The target is a type II toxin-antitoxin system VapC family toxin from Cyanophyceae.

Target sequence: MYLLDTNHCSALIFGDSLIIDHAKSAGESNLAISVVTEGELLYMAENSQKIADNLRIIEDFIADISIYDINDSVSHIYAKLKAKIMDKFAPKERNKRRKTKITDLGIGENDLWIAATAIENNLIVVSRDSDFQKIKQAWDFSLENWHINE

Starting binder sequence: SSGNYTPSQIRLFMMLAKVGISRFRHYIADEPSEEVVRQAEAARAEVEEVLQEELTPEQRAELESQRKTLGELVEAAKRAIQ

Co-folded model of the target and the binder:
């Protein structure tokens, strides 16, 4: 089961042939997004010049894809994952560590939730975002990038 | 059925056709071009190819509806660039 990021979903929706070929090989039943990615896709439509048209396009995509919610189990993984990232990358001095945000380490909160969703549910994250490579150093999870030719 | 596609791949094609139809309606209205015509023609051809597979009655009905809609959108896209 593949957990697609916003960029890969956008590539599918707007007809990128390389990403479509990867998705065809995987099959529809093996494609999913997190509720975080759903929110990001819907926001893209809401922040566009043609809101109603882009909502229709995004909602058509979302209607047929599996969506993983953030539940209690995912929240427990998120907390452990965030602690591991802080242990690995944040300053060692307690006062500096207390003031360090995950975003100061170059990691988005949304990406952290997506990674936690994938870890809890044993999913393969599909992303080109370097944040996931950094997260993977703290907790190994399956990661692919469909923007590259094999 | 030729067996070129798995059931999951067929469902993916149907999803992409649905999304494409929504996209083509948008572009025909706002930004018609030769590229929109080519993309709509390619989408219709792909639906024609998938219609050769072994399908459930529900899948066949949806794909036949998508084929009809894509045919109408190809003609609308051609008119929009004239």
């Amino acid at each position: 089961m593949y957990l697609l990021d916003t960029n890969h979903c956008s590539a599918l929706i707007f007809g990128d042939s390389l990403i479509i070929d990867h998705a065809k090989s995987a099959g529809e039943s093996n494609l999913a997004i997190s509720v975080v990615t759903e929110g990001e896709l819907l926001y893209m439509a809401e922040n566009s010049q043609k809101i109603a048209d882009n909502l229709r396009i995004i909602e058509d995509f979302i209607a047929d894809i599996s969506i993983y919610d953030i539940n209690d189990s995912v929240s427990h993984i998120y907390a452990k994952l965030k602690a591991k990232i802080m242990d690995k990358f944040a300053p060692k001095e307690r006062n500096k560590r207390r003031k360090t945000k995950i975003t100061d380490l170059g990691i988005g909160e949304n990406d952290l939730w997506i990674a936690a969703t994938a870890i809890e549910n044993n999913l393969i994250v599909v992303s080109r975002d370097s944040d996931f490579q950094k997260i993977k150093q703290a907790w190994d999870f399956s990661l692919e990038n469909w923007h590259i030719n094999e | 059925s030729s067996g070129n596609y798995t059931p999951s791949q067929i469902r993916l094609f149907m999803m992409l056709a649905k999304v494409g139809i929504s996209r083509f309606r948008h572009y025909i209205a706002d930004e018609p071009s030769e590229e929109v015509v080519r993309q709509a023609e390619a989408a219709r051809a792909e639906v024609e190819e998938v219609l050769q597979e072994e399908l459930t009655p529900e899948q066949r009905a949806e794909l036949e509806s998508q084929r009809k809609t894509l045919g109408e959108l190809v003609e609308a896209a051609k008119r929009a660039i004239q």

Every structure and binding outcome described here comes from computational prediction, and none has been measured.

The first candidate changes binder serine 8 to asparagine and phenylalanine 13 to glutamine, and predicted binding stays about the same. Asn8 keeps the serine's contact with target Gly27 and hydrogen bond to Ser29, though not its backbone hydrogen bond with target Glu28. Gln13 only grazes target Lys24, against which the phenylalanine rests. The aromatic ring therefore seems dispensable, at least in this pairing. The starting design remains the running best.

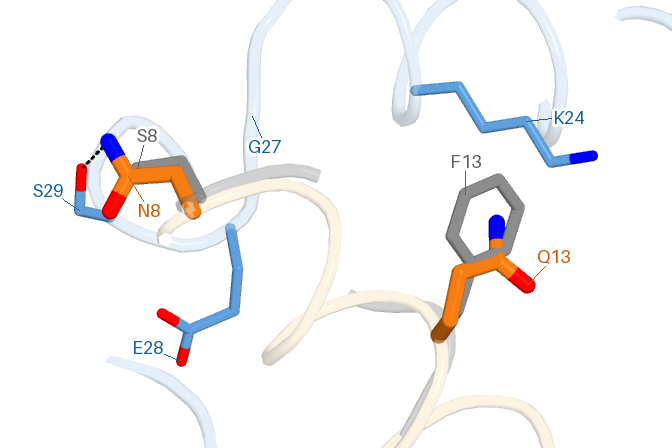
Binder serine 8 to asparagine and phenylalanine 13 to glutamine, with old side chains in gray, new ones in orange, and target Lys24, Gly27, Glu28 and Ser29 in blue. Throughout, dashed lines are the polar contacts of just the one model drawn; only those that persist from model to model count as bonds in the text.

Changing binder glutamine 9 to methionine and arginine 11 to phenylalanine is predicted to weaken binding. In the running best, Gln9 hydrogen bonds to the backbone of target Lys24, and Arg11 forms a salt bridge with target Glu28. The candidate cannot be placed reliably on the target, so its contacts are unknown. Neither nonpolar replacement can supply those polar interactions, which may explain the decline.

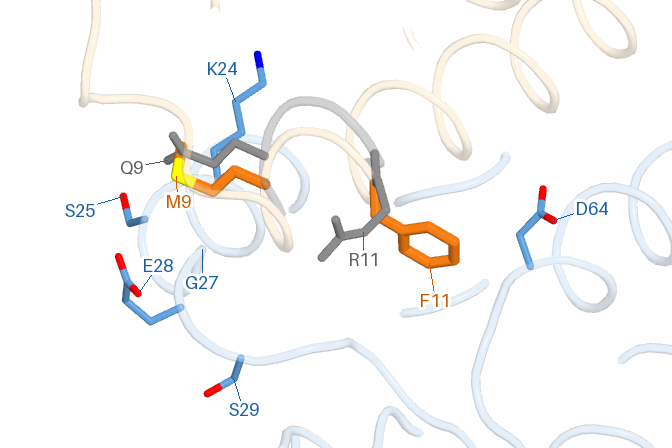
Binder glutamine 9 to methionine and arginine 11 to phenylalanine, near target Lys24, Ser25 and Glu28.

With binder leucine 12 changed to threonine and methionine 15 to glycine, the design is expected to be a much weaker binder. Leu12 normally lies against target Ala23, Lys24 and Glu28, while Met15, a turn further along the binder's first helix, meets target Phe61 and Asp64. No dependable binding arrangement emerges. Both substitutions remove hydrophobic bulk and are less favorable in a helix, so either could be responsible.

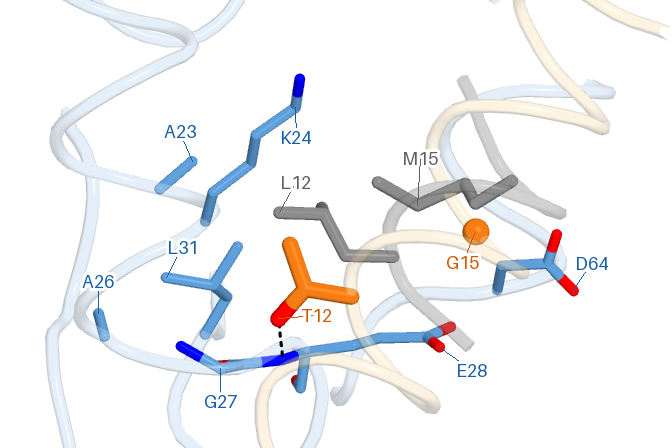
Binder leucine 12 to threonine and methionine 15 to glycine, with target Ala23, Lys24, Glu28 and Asp64.

On its own, binder leucine 16 to alanine gives a poorer predicted binder. The leucine touches Ile20 on a target helix. The candidate's placement is uncertain, but alanine's methyl group is probably too short to preserve that hydrophobic contact.

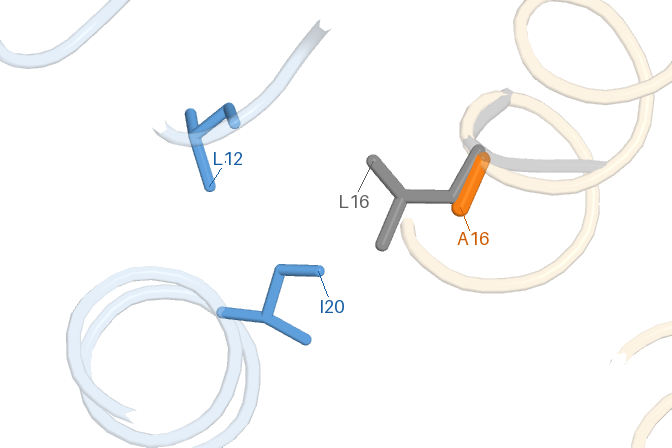
Binder leucine 16 to alanine, overlaid on the earlier design's pose beside target Leu12 and Ile20.

Binder histidine 26 to tyrosine leaves predicted binding essentially unchanged. Both rings sit against target Lys50 and Asp53. Tyrosine gives up the histidine's hydrogen bond to Asp53 but reaches target Ile57, so added packing may offset the lost polar interaction. The substitution is not carried forward.

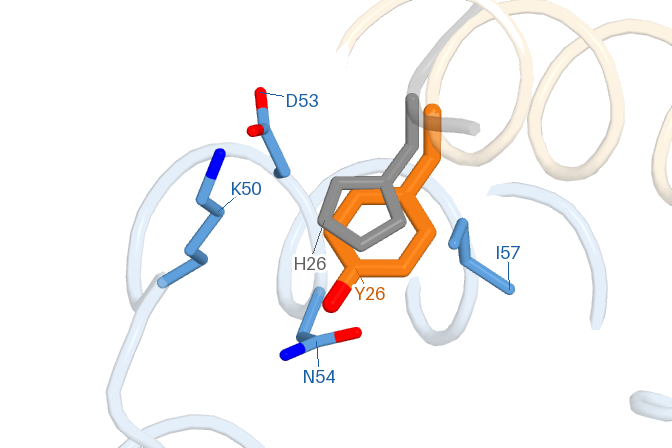
Binder histidine 26 to tyrosine, among target Lys50, Asp53, Asn54 and Ile57.

When binder arginine 23 to isoleucine accompanies histidine 26 to tyrosine, the modelled interface deteriorates. Arg23 in the running best hydrogen bonds to the backbone of target Ile13 and leans on target Phe14. The new contacts cannot be trusted, but because the tyrosine alone is neutral, suspicion falls on position 23. Isoleucine has neither arginine's reach nor its hydrogen-bonding side chain.

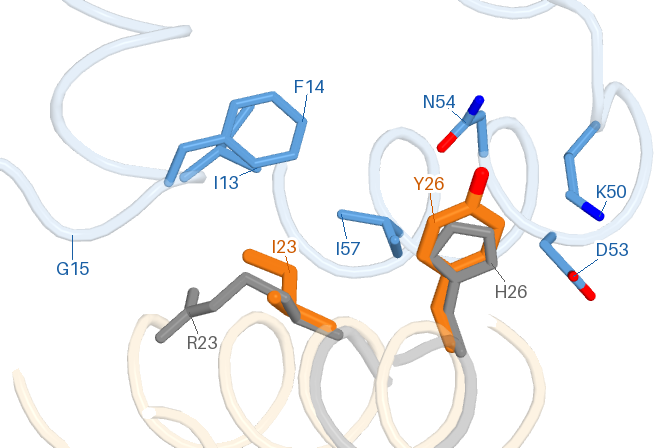
Binder arginine 23 to isoleucine and histidine 26 to tyrosine, overlaid on the earlier design's pose with target Ile13, Phe14, Lys50 and Asp53.

The next candidate changes binder methionine 15 to isoleucine and aspartate 30 to asparagine, and is expected to be a stronger binder. Ile15 keeps the contact with target Asp64 and trades target Phe61 for Glu28, while binder Leu12 gains contact with target Gly27 and Leu31. The original Asp30 forms a salt bridge with target Lys50 but also sits near the negatively charged target Asp53. Neutral Asn30 hydrogen bonds to Lys50 without that repulsion. Closer packing, relief of the charge conflict, or both could account for the gain. This candidate becomes the running best.

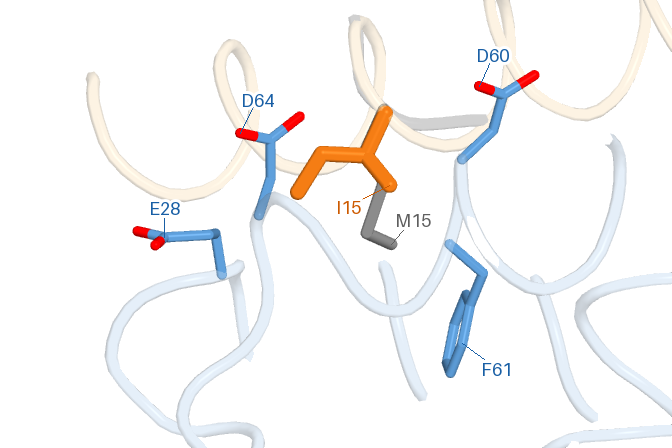
Binder methionine 15 to isoleucine, with target Glu28, Asp60, Phe61 and Asp64.

Binder glutamine 9 to histidine, together with isoleucine 15 to asparagine, is predicted to weaken binding greatly. At stake are the hydrogen bond from Gln9 to the backbone of target Lys24 and the packing of Ile15 against target Glu28 and Asp64. The prediction settles on no reliable complex. Even acidic residues have nonpolar stems, and a small polar asparagine may cover them poorly, although the histidine could also contribute.

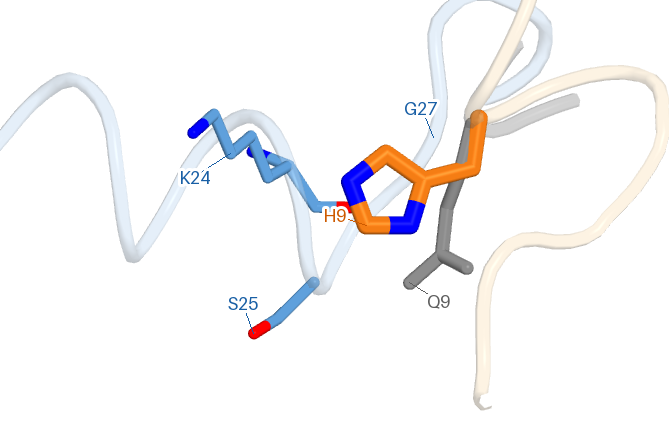
Binder glutamine 9 to histidine, beside target Lys24, Ser25 and Gly27.

Changing binder glutamine 9 to serine and lysine 18 to glycine produces a far poorer predicted binder. Lys18 in the running best lies along target Asp60, hydrogen bonds to its backbone and forms a salt bridge with target Asp64. Glycine removes that side chain and may loosen the helix, while serine may be too short to reach the target backbone as Gln9 does. These remain inferences, since the candidate's position on the target is unresolved.

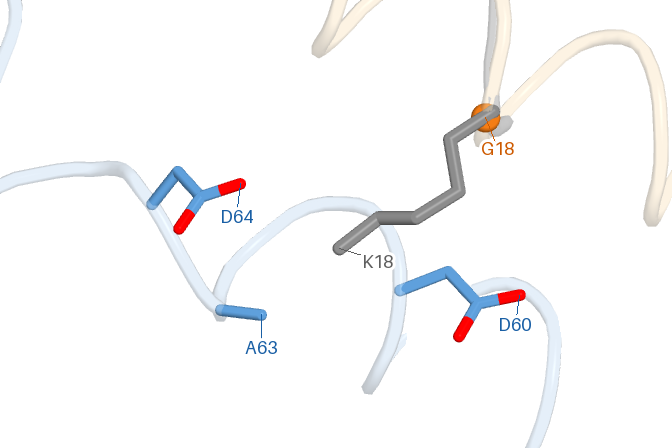
Binder lysine 18 to glycine, opposite target Asp60, Ala63 and Asp64.

With binder arginine 11 to asparagine and isoleucine 15 to asparagine, the modelled interface deteriorates sharply. Both original residues touch target Glu28, and Arg11 also pairs with its charge. Although no trustworthy contacts are available for the candidate, asparagine offers neither a positive charge nor much hydrophobic surface. Both candidates containing Asn15 fare badly, which casts doubt on that residue without isolating its effect.

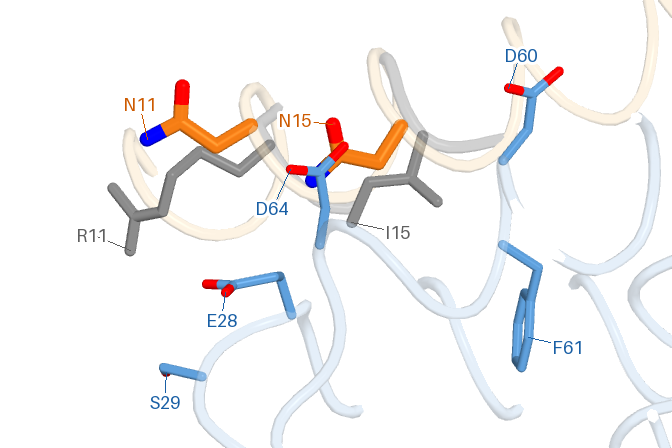
Binder arginine 11 to asparagine and isoleucine 15 to asparagine, overlaid on the earlier design's pose near target Glu28, Phe61 and Asp64.

A candidate carrying binder leucine 12 to lysine and valine 19 to methionine is expected to be a far weaker binder. Leu12 now nestles among target Ala23, Lys24, Gly27, Glu28 and Leu31, and Val19 fits against target Ile13, Asp60 and Phe61. The altered complex is too uncertain to inspect. Lysine may bring a charge into a sheltered site, and methionine may crowd a space suited to compact valine.

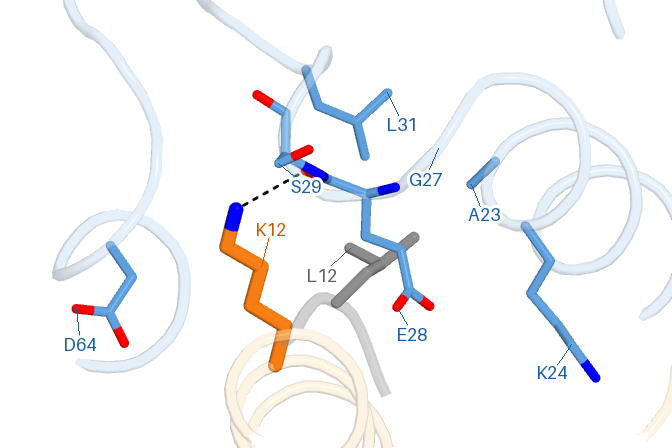
Binder leucine 12 to lysine, with target Ala23, Lys24, Gly27, Glu28 and Leu31.

Binder leucine 12 to methionine, made alone, is predicted to strengthen binding greatly. Met12 retains contact with target Ala23, Gly27, Glu28 and Leu31 but leaves Lys24. Nearby, binder Gln9 moves its hydrogen bond from the backbone of target Lys24 to that of Ser25, and binder Leu16 gains contact with target Leu12. The contacts alone do not explain so large a gain. Perhaps the flexible, unbranched methionine fits this site more comfortably and lets the helix settle. Met12 joins Ile15 and Asn30 in the running best.

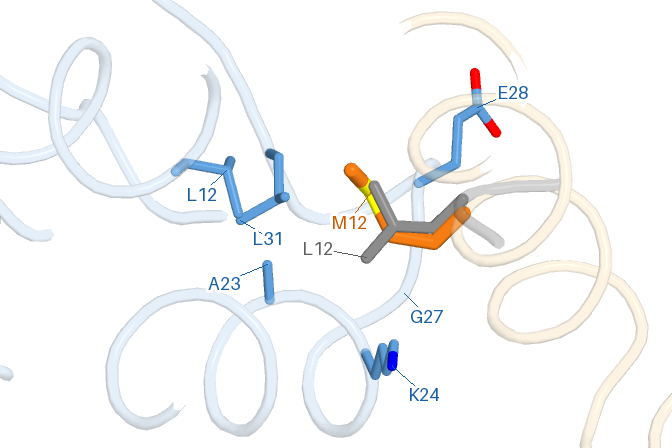
Binder leucine 12 to methionine, with target Leu12, Ala23, Lys24, Gly27, Glu28 and Leu31.

After binder phenylalanine 13 to valine and glutamate 46 to aspartate, the modelled interface improves. Both positions meet target Lys24. Val13 maintains the contact with less bulk, while Asp46, on the binder's second helix, keeps the salt bridge and now also rests against the lysine. Elsewhere, binder Gln39 gains packing against target Gly15, and binder Asn30 loses a hydrogen bond to target Asp53. The smaller side chains may let the second helix approach more closely, though their effects cannot be separated. Both substitutions enter the running best.

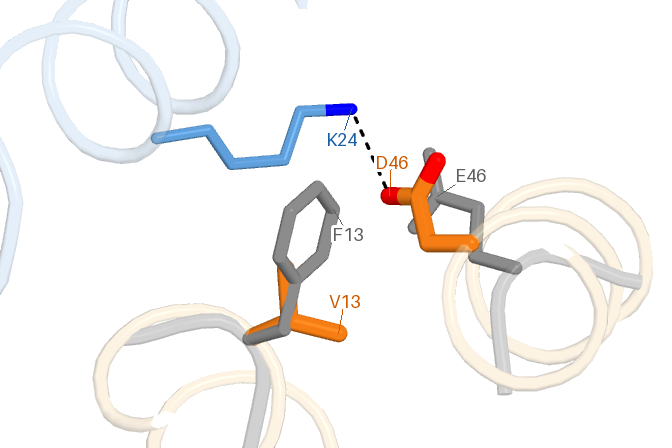
Binder phenylalanine 13 to valine and glutamate 46 to aspartate, around target Lys24.

Combining binder arginine 23 to serine with aspartate 46 to glutamine makes a much poorer predicted binder. Ser23 still hydrogen bonds to the backbone of target Ile13 but no longer covers Phe14. Neutral Gln46 loses the salt bridge and merely brushes target Ile20, Asp21 and Lys24. Binder Asn30 also loses its hydrogen bond to target Lys50. Binder Tyr27 picks up contact with target Phe14, apparently too little to compensate.

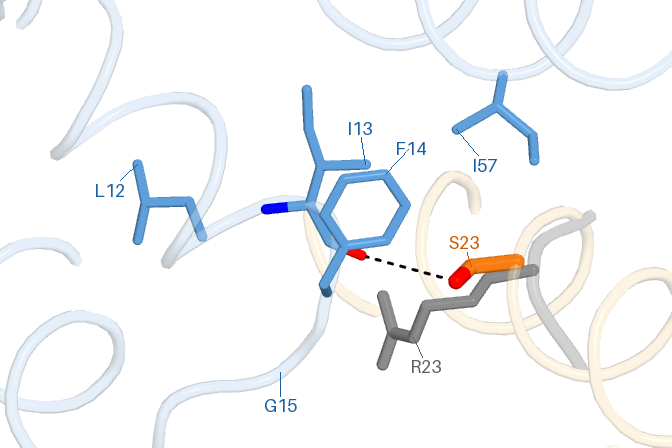
Binder arginine 23 to serine, near target Ile13, Phe14 and Gly15.

Binder serine 22 to lysine and aspartate 46 to tyrosine are together predicted to weaken binding severely. Ser22 touches target Ile57 and hydrogen bonds to Asp60, whereas Lys22 leaves Ile57 for target Arg56 and forms a salt bridge with Asp60. Tyr46 lies against target Ile20 and Lys24 and hydrogen bonds to Asp21, but has no charge to pair with Lys24. Binder Met12 also loses target Ala23, and binder Asn30 loses its hydrogen bond to target Lys50. Despite their new contacts, the larger side chains may disturb the fit along the interface.

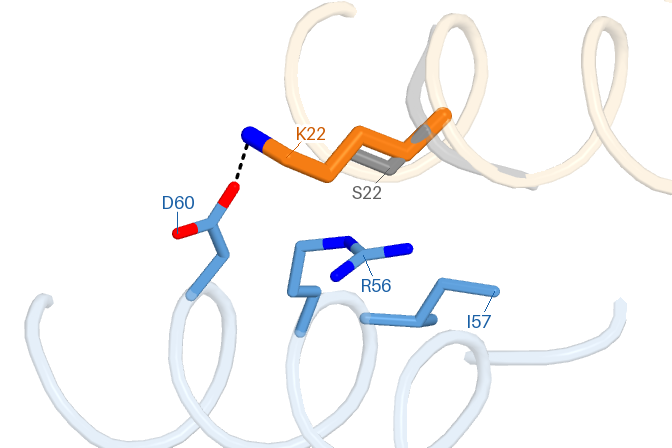
Binder serine 22 to lysine, facing target Arg56, Ile57 and Asp60.

With binder tyrosine 27 to phenylalanine and glutamine 39 to asparagine, the candidate is expected to be a weaker binder. Phe27 makes fuller contact with target Phe14 than the tyrosine does. However, Gln39 touches target Gly15 and hydrogen bonds to its backbone, whereas Asn39, one methylene shorter, makes no consistent contact with the target. That lost reach is the likelier cause, and neither substitution is kept.

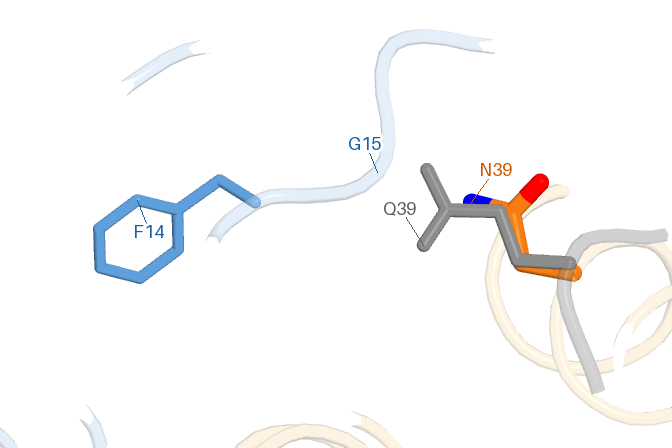
Binder glutamine 39 to asparagine, beside target Phe14 and Gly15.

The best design overall carries leucine 12 to methionine, phenylalanine 13 to valine, methionine 15 to isoleucine, aspartate 30 to asparagine and glutamate 46 to aspartate. It is a far better predicted binder than the starting design, and its interface is modelled with confidence.

Final binder sequence: SSGNYTPSQIRMVMILAKVGISRFRHYIANEPSEEVVRQAEAARADVEEVLQEELTPEQRAELESQRKTLGELVEAAKRAIQ

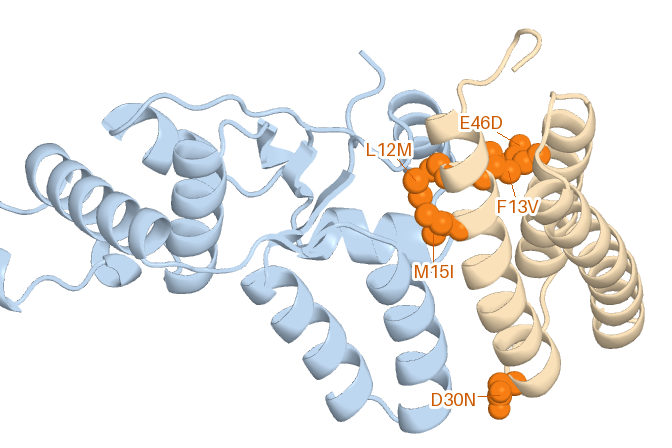
The whole final complex, with the target in pale blue, the binder in pale orange and side chains that differ from the start as orange spheres.

Against this target, the predictions favor a hydrophobic stripe along the binder's first helix at positions 12, 15, 16 and 19. The clearest evidence supports methionine at 12, beside target Ala23 and Leu31, and leucine over alanine at 16. Isoleucine at 15 and valine at 19 are supported only by paired substitutions. Candidates that put glycine or a polar or charged residue into this stripe are all much poorer predicted binders.

Around the stripe, the predictions favor complementary charges: binder Arg11 with target Glu28, binder Lys18 with target Asp64, and binder Asp46 with target Lys24. They also favor long polar side chains, binder Arg23 and Gln39, reaching the target backbone at Ile13 and Gly15, and they keep binder Gln9 near target Ser25. The preferred design has compact residues at binder positions 13 and 22 and a neutral hydrogen-bonding residue at 30, while positions 8 and 26 appear to tolerate some change. The patterns to avoid appear to be hollowing out the stripe, removing those salt bridges, placing negative charge beside target Asp53, and adding bulk that gains local contacts at the expense of the wider fit.